The target is a bacterial anti-sigma factor antagonist. The site is a mostly helical surface of hydrophobic side chains bordered by polar and charged ones, and the binder, a 75-residue miniprotein, lays two helices against it.

Target sequence: MGAILNTTAFVSDKVQTNGDISVIKVKGYLDATTSEELDSKIDEMLKAKHFNIIVDLHEVEYVSSMGWGVFLSKIRDVRMNDGDLKLARMQPDVYEVYRVLEFELFLKSYDTLAEAIAGFSRNGHAIS

Starting binder: MSRRERIEAELAEIERLLEKEQAELRRLIRDYFEALDRQGSLSAEEERAFKNAIQPVMSRMIELLKRYRELKRQL

Modelled complex:
């Protein structure tokens, strides 16, 4: 099963840098094909000057190694523009992989969208 | 060796392999970011090469974690 991508922009009066927070909702599986779609979607958002990005994984059942690779390759691009890429609402099995890969060293994850949004309020960057 | 002892030995080996793969993944990621810092950007080919380098490492780690969980359930 592939992934379905949706984008929602959020405005928060607590966000101090880089404008609105954008949420990409993903559903299903992040496999090779859908990971390329996500990669391209993030590139589109960067071109549109959306540098504060949350990827909502609530409906994602599986993330392949290629999906993890997308997150890793994009975090640098986003941060070069004074933004951040945050993960939210990972299901337990996906979260365990995130921990085993030690991705918490590079990518912040939150249990709720509200917490992820609040993560942008502190000096424009999340603190975990 | 008893069944429990064989399972515990396999768990210990998986832990060792995961530590090895974690170290390799950290090295690959460090080299990637150092290259980005030095060059400012990477070409599409260089980005693809990085993804191809980390994909089998992460795949092996995911499979090792699955096996680890299966064995833990048998204790």
């Amino acid at each position: 099963m592939g992934a379905i991508l949706n984008t929602t922009a959020f405005v928060s009066d607590k966000v101090q840098t880089n404008g609105d927070i954008s949420v990409i909702k993903v559903k299903g599986y992040l496999d090779a094909t859908t990971s390329e779609e996500l990669d391209s979607k993030i590139d589109e958002m960067l071109k549109a000057k959306h540098f504060n990005i949350i990827v909502d994984l609530h409906e994602v059942e599986y993330v392949s190694s290629m999906g993890w690779g997308v997150f890793l390759s994009k975090i640098r691009d986003v941060r070069m523009n004074d933004g951040d890429l945050k993960l939210a609402r990972m299901q337990p099995d996906v979260y365990e992989v995130y921990r085993v890969l030690e991705f918490e060293l590079f990518l912040k994850s939150y249990d709720t969208l509200a917490e992820a949004i609040a993560g942008f309020s502190r000096n424009g960057h999340a603190i975990s | 060796m008893s069944r429990r002892e064989r399972i515990e030995a396999e768990l210990a080996e998986i832990e060792r392999l995961l530590e090895k793969e974690q170290a390799e993944l950290r090295r690959l990621i460090r080299d990637y970011f150092e290259a980005l810092d030095r060059q400012g950007s990477l070409s599409a080919e260089e980005e693809r090469a990085f993804k191809n380098a980390i994909q089998p490492v992460m795949s092996r780690m995911i499979e090792l974690l699955k096996r680890y969980r299966e064995l833990k359930r048998q204790l």

The target's hydrophobic patch includes Trp68, Leu72, Val97, Val100, Leu101, Phe103 and Phe106, with Ser65, Arg76, Asp93, Glu96 and Glu102 around it. Nothing here is measured in a lab: every structure and outcome is a computed prediction. Each mutant is compared with the parent sequence, the best design so far.

## Mutant 1: R69I

Arg69, on the binder's second helix, forms salt bridges with target Asp93 and Glu96. According to the structural model, R69I greatly decreases binding. The mutant has no reliable pose to inspect. Isoleucine cannot pair with these acids, which may matter, but that explanation is tentative.

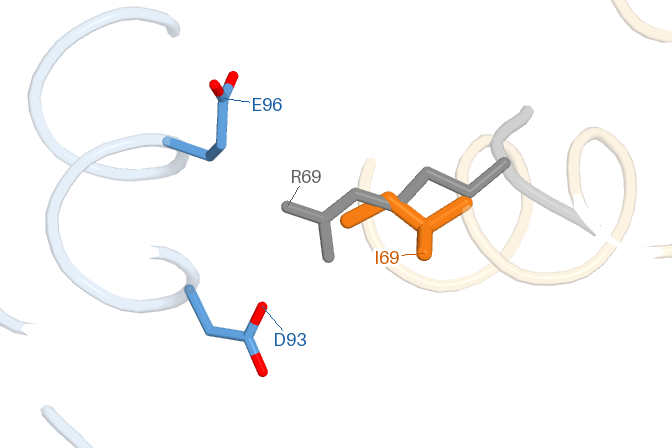
R69I near target Asp93 and Glu96, with the old side chain gray, the new one orange and target residues blue. Dashes in these pictures mark polar contacts in a single prediction; the text follows the consensus of the predictions, so the two can differ.

## Mutant 2: M58L and M61R

On the second helix, Met58 packs against target Ser65, Trp68, Leu101 and Phe103, and Met61 against target Val100 and Leu101. The predicted interaction of the M58L/M61R mutant is far weaker than the parent's, and its placement is uncertain. Putting a charge against hydrophobic side chains is a plausible cause, though this pair cannot separate the mutations.

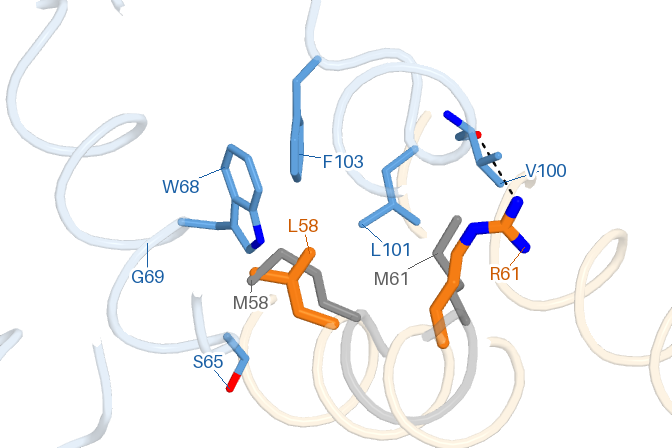
M58L and M61R beside target Trp68, Val100, Leu101 and Phe103.

## Mutant 3: Q22I and L25F

On the first helix, Gln22 hydrogen-bonds to the backbone of target Val100 and rests against Glu102, while Leu25 contacts target Leu101. Introduced together, Q22I and L25F are predicted to impair binding severely. No dependable pose emerges. Isoleucine cannot make the side-chain hydrogen bond, and phenylalanine may crowd Leu25's space; either could be responsible.

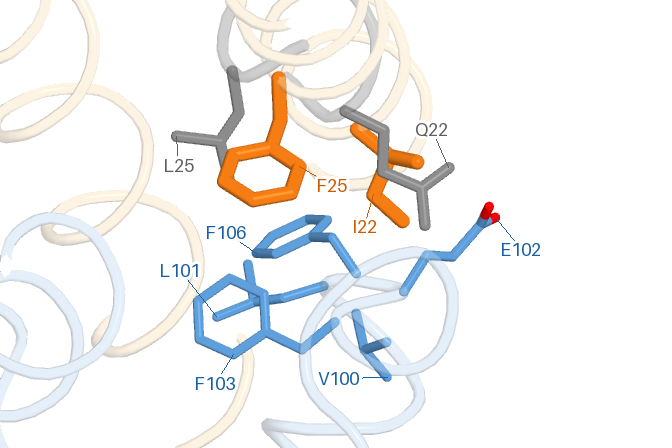
Q22I and L25F near target Val100, Leu101 and Glu102.

## Mutant 4: R69L

R69L replaces the arginine that pairs with target Asp93 and Glu96. Against the parent sequence, this mutant comes out about level in the prediction. Leu69 makes no consistent target contact, so the salt bridges appear dispensable, and their loss alone cannot explain R69I. Leucine suits a helix better than beta-branched isoleucine does, which might contribute.

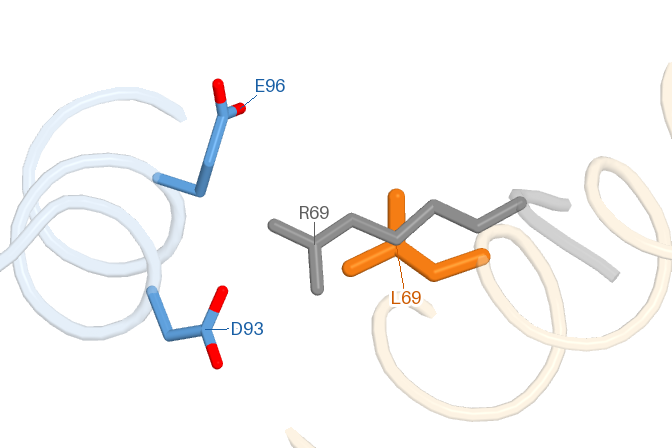
R69L near target Asp93 and Glu96.

## Mutant 5: S59L

Ser59, on the second helix, hydrogen-bonds to target Ser65. The computed verdict on S59L is that it makes little difference. Leu59 only grazes Ser65, and binder Met58 loses its contact with target Trp68, as does Arg69 its salt bridge to Asp93. The serine's hydrogen bond seems to contribute little in this parent.

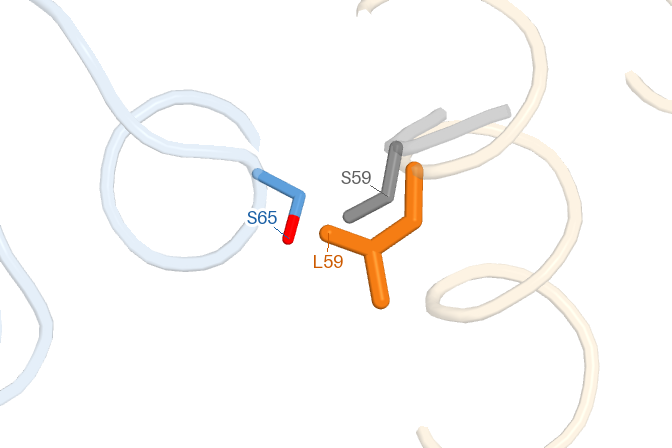
S59L beside target Ser65.

## Mutant 6: M61Q

M61Q changes only the methionine lying against target Val100 and Leu101. In the structural model, it sharply decreases binding and leaves no trustworthy pose. Glutamine is close to methionine in size but polar, so this spot probably needs a hydrophobic side chain. That would also account for mutant 2 without implicating M58L.

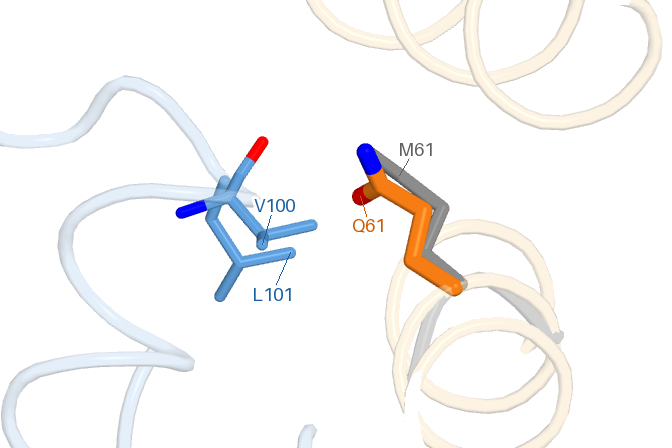
M61Q, with the mutant laid onto the earlier design's pose, near target Val100 and Leu101.

## Mutant 7: L18Y and M58R

Leu18, on the first helix, only brushes target Val100, whereas Met58 sits against target Ser65, Trp68, Leu101 and Phe103. The L18Y/M58R mutant roughly keeps the parent's predicted strength. Its pose is different, however: Tyr18 lies against target Arg76, and Arg58 pairs with target Glu102 and touches Phe106. It therefore offers no evidence that arginine fits Met58's original place.

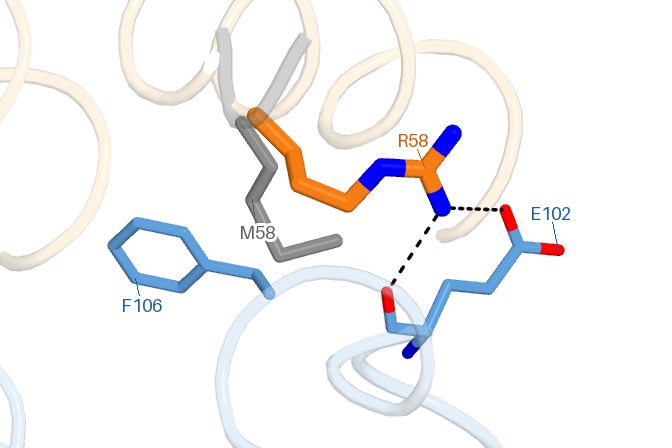
M58R, with the old binder laid onto the new pose, near target Glu102 and Phe106.

## Mutant 8: S59D

S59D replaces the serine that hydrogen-bonds to target Ser65. In this binder, it is predicted to improve binding greatly, and the mutant becomes the parent sequence. Asp59 keeps the hydrogen bond, and binder Arg26 gains contact with target Leu105. A carboxylate may be a stronger acceptor for Ser65's hydroxyl, although the contacts alone do not explain so large a gain.

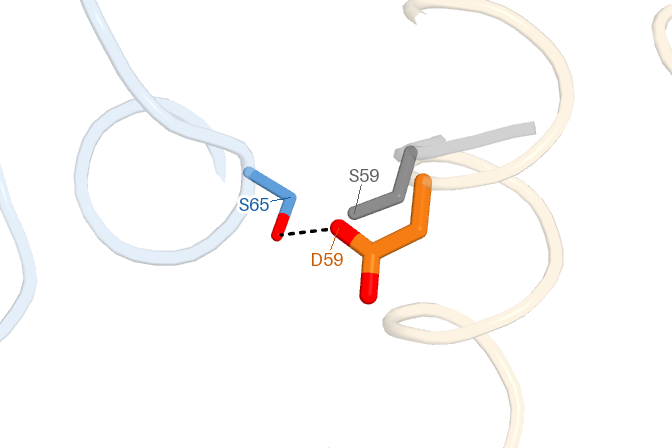
S59D beside target Ser65.

## Mutant 9: Q22K and D59L

Gln22 hydrogen-bonds to the backbone of target Val100, and Asp59 to target Ser65. With Q22K and D59L, the mutant falls far below the parent in the prediction. Lys22 touches Val100 and Glu102 without a hydrogen bond, and Leu59 scarcely reaches Ser65, though the binder's Gly40 backbone gains a hydrogen bond to target Arg76. Since leucine at 59 earlier only matched serine, giving up aspartate could explain the drop; Lys22's share is unknown.

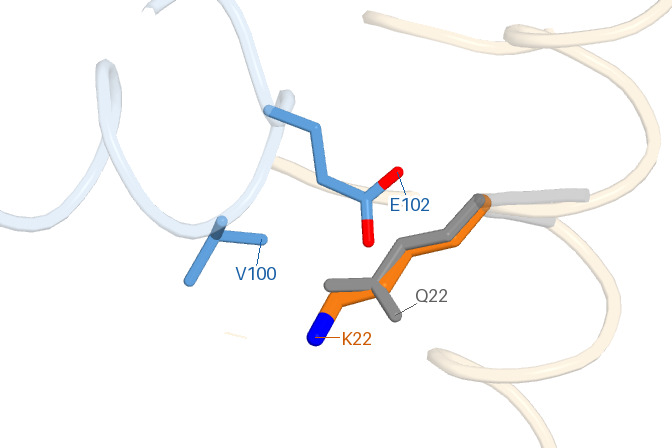
Q22K near target Val100 and Glu102.

## Mutant 10: Q55Y and R69Q

In this parent, Gln55 on the second helix touches target Met66, while Arg69 hydrogen-bonds to the backbone of target Asp93 and pairs with Glu96. The computed verdict on Q55Y with R69Q is beneficial, and both join Asp59 in the parent sequence. Tyr55 packs against Ser65 as well as Met66, Gln69 hydrogen-bonds to Glu96, and binder Arg26 leaves target Leu105. The aromatic ring may cover the surface better, but this mutant alone cannot assign credit.

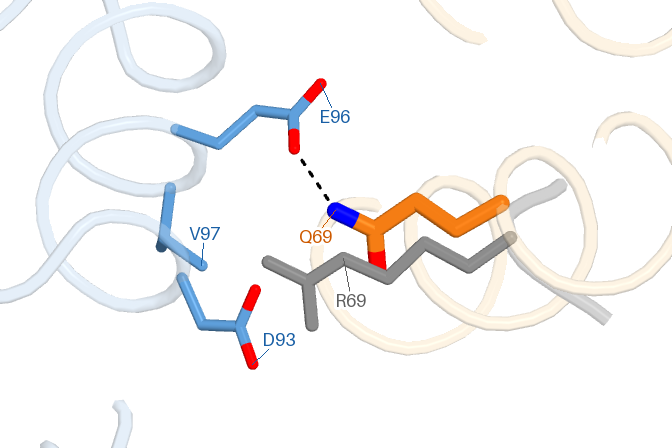
R69Q near target Asp93, Glu96 and Val97.

## Mutant 11: Q22E and Q69S

Gln22 hydrogen-bonds to the backbone of target Val100, and Gln69 to target Glu96. According to the model, Q22E with Q69S strongly decreases binding. The binder adopts another pose, with Glu22 against target Leu72 and Ser73 and paired with Arg76, and Ser69 hydrogen-bonded to target Asp82. In the original pose, glutamate would lack glutamine's donor group and sit near the like-charged Glu102. That makes Q22E the likelier cause, though it is not isolated.

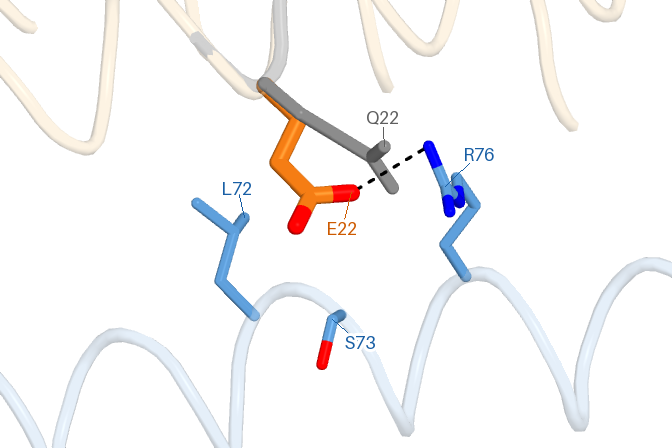
Q22E, with the old binder laid onto the new pose, near target Leu72, Ser73 and Arg76.

## Mutant 12: M58I

M58I replaces the methionine contacting target Ser65, Trp68, Leu101 and Phe103. The mutant's predicted interaction stays about as strong as the parent's. Ile58 retains these partners except Phe103, and binder Phe33 loses touch with target Leu72. A shorter hydrophobic side chain apparently fills enough of the space.

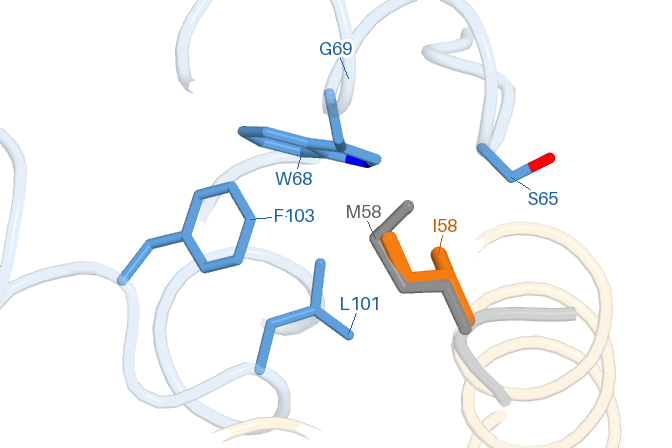
M58I among target Ser65, Trp68, Leu101 and Phe103.

## Mutant 13: Q22N

Q22N shortens the side chain that meets target Glu102 and the Val100 backbone. Introduced into the parent, it is predicted to impair binding. Asn22 keeps the backbone hydrogen bond and adds another to Glu102, but binder Leu25 and Phe33 lose their packing on target Leu101 and Leu72, respectively. The shorter reach may shift the first helix, trading hydrophobic contact for a polar one.

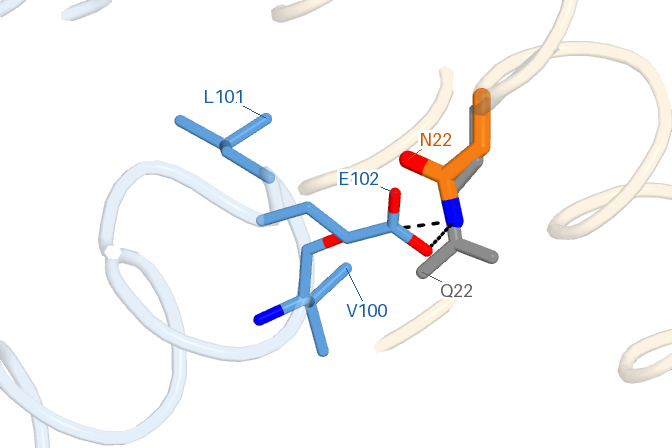
Q22N near target Val100, Leu101 and Glu102.

## Mutant 14: R26E and I29F

On the first helix, Arg26 forms a salt bridge with target Glu102, and Ile29 packs against target Leu72 and Phe106. In the prediction, the R26E/I29F mutant underperforms the parent. Glu26 sits close to Glu102, while Phe29 keeps isoleucine's partners and adds Phe103. Elsewhere, binder Glu47 replaces Asp37 as the partner of target Arg76, and binder Ile62 moves from target Val97 to Tyr62 and Leu101. Charge repulsion is a likely cost, but the bulkier ring could also unsettle the fit.

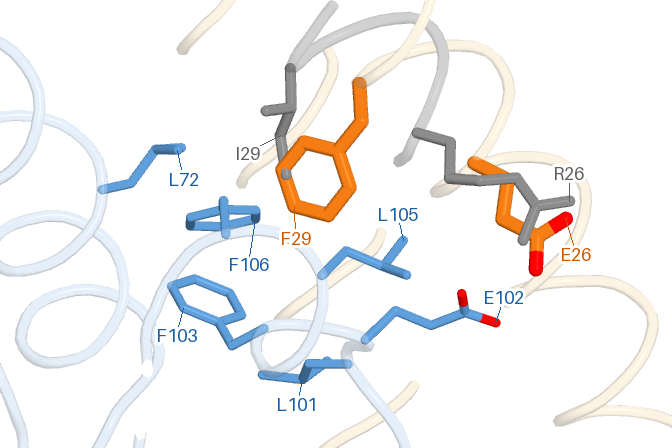
R26E and I29F near target Leu72, Glu102, Phe103 and Phe106.

## Mutant 15: Q69R

Q69R returns arginine to the position where glutamine hydrogen-bonds to target Glu96. The computed effect is inconsequential. Arg69 regains salt bridges to target Asp93 and Glu96, along with the hydrogen bond to Asp93's backbone. Since undoing R69Q costs nothing evident, the gain in mutant 10 probably comes mainly from Tyr55.

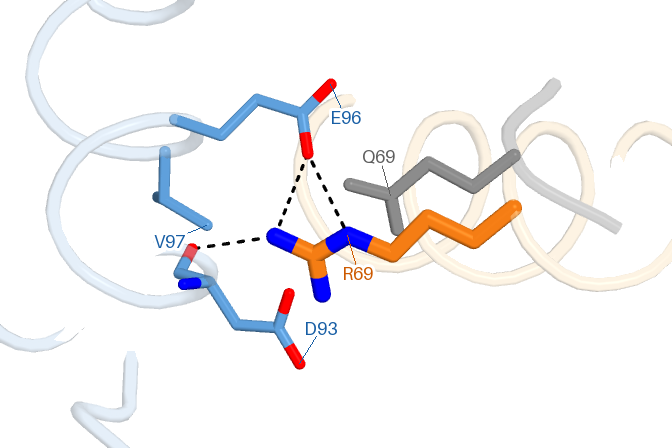
Q69R near target Asp93, Glu96 and Val97.

## Mutant 16: Q69I

Q69I replaces the glutamine bonded to target Glu96 with a hydrophobic residue. According to the model, it leaves binding essentially unaffected. Ile69 has no lasting target contact. The same residue was very costly in the starting binder, so isoleucine is not inherently unsuitable here. Perhaps Asp59 and Tyr55 now secure the pose well enough to tolerate it.

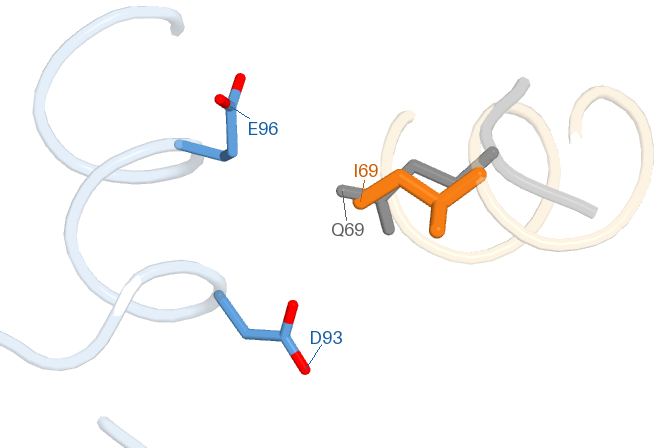
Q69I near target Asp93 and Glu96.

## Mutant 17: E47R

Glu47, on the second helix, makes only glancing contact with target Ser73. The E47R mutant holds about the parent's predicted strength. Arg47 hydrogen-bonds to the Ser73 backbone and pairs with target Asp77; binder Arg26 gains target Leu105, while Phe33 loses Leu72. Polar contacts at the rim may add little because water competes for them.

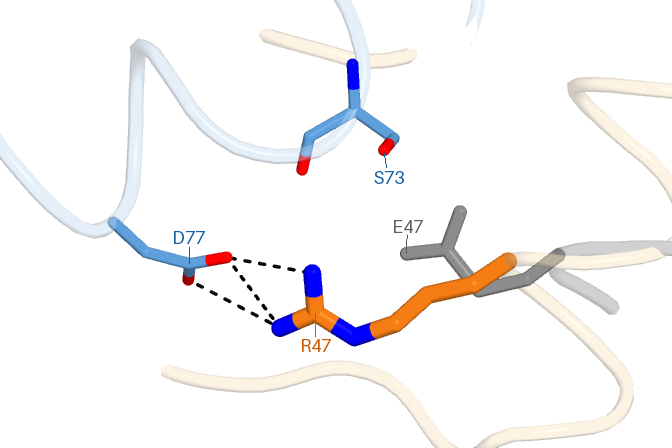
E47R near target Ser73 and Asp77.

## Mutant 18: L18I

L18I alters the leucine that just skims target Val100. Introduced into the parent, it has no appreciable predicted effect on binding. Ile18 does pack against Val100, but the contact is probably too peripheral to matter.

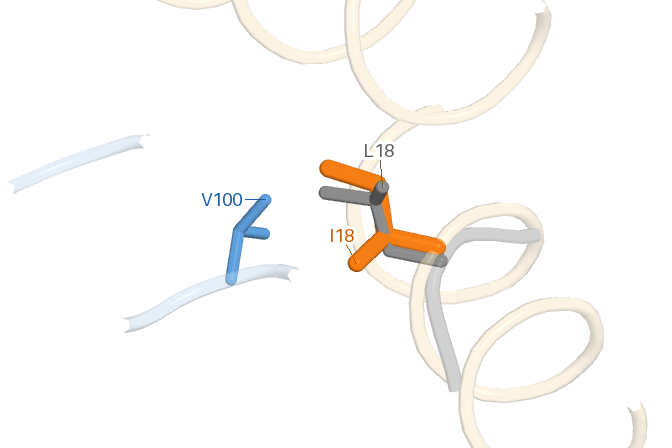
L18I beside target Val100.

## Mutant 19: L25V

L25V shortens the leucine packed against target Leu101. This mutant ranks far below the parent in the prediction. Val25 hardly reaches Leu101 or Glu102, and binder Ile29 loses target Leu72. Binder Gln22 gains a hydrogen bond to Glu102, and Glu47 takes over target Arg76 from Asp37. Valine probably leaves a gap in the hydrophobic packing that these polar contacts cannot offset.

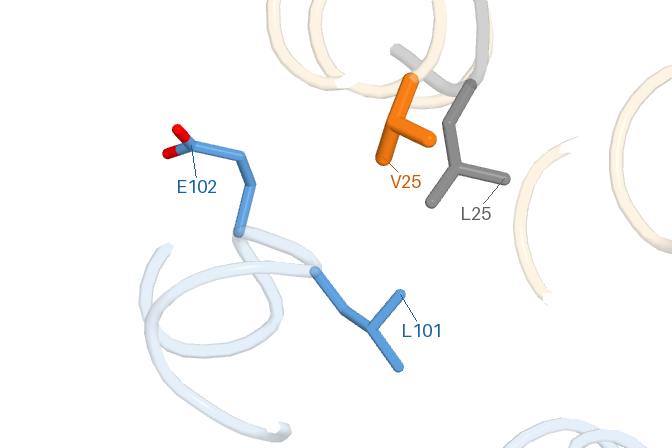
L25V near target Leu101 and Glu102.

## What the target wants

The best design is mutant 10, carrying Q55Y, S59D and R69Q. Its modelled interface is confident, and it is predicted to bind far better than the starting binder.

Final binder: MSRRERIEAELAEIERLLEKEQAELRRLIRDYFEALDRQGSLSAEEERAFKNAIYPVMDRMIELLKRYQELKRQL

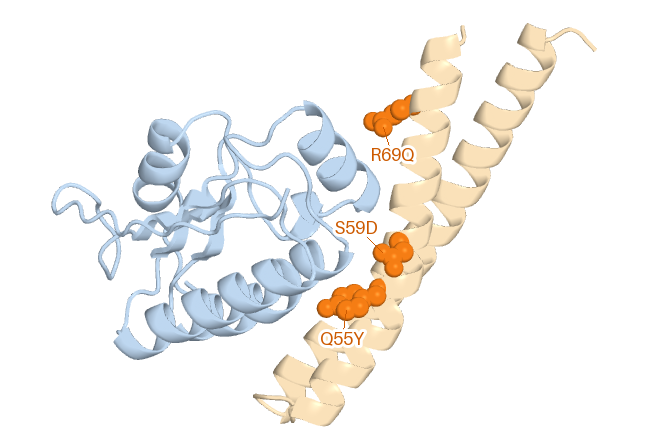
The final complex, with the target pale blue, the binder pale orange and the side chains of Q55Y, S59D and R69Q as orange spheres.

The predictions favor a well-filled hydrophobic center. Binder Leu25 and Met61 cover target Leu101, with Met61 also on Val100, and position 58 accepts methionine or isoleucine against target Trp68. Binder Ile29, Phe33 and Phe50 cover target Leu72, and Ile62 and Leu65 cover Val97, though none of these is tested alone.

Around that center, the predictions favor glutamine at binder position 22 to reach the target's Val100 backbone, aspartate at 59 for target Ser65, and probably tyrosine at 55 over Ser65 and Met66. Arg26, opposite target Glu102, seems worth keeping. Binder positions 18, 47 and 69 offer some freedom once the rest is in place.

The changes to avoid are a polar residue at 61, a shorter side chain at 22 or 25, and probably an acid facing target Glu102. In these models, extra hydrogen bonds and salt bridges at the edge do not make up for lost packing in the center.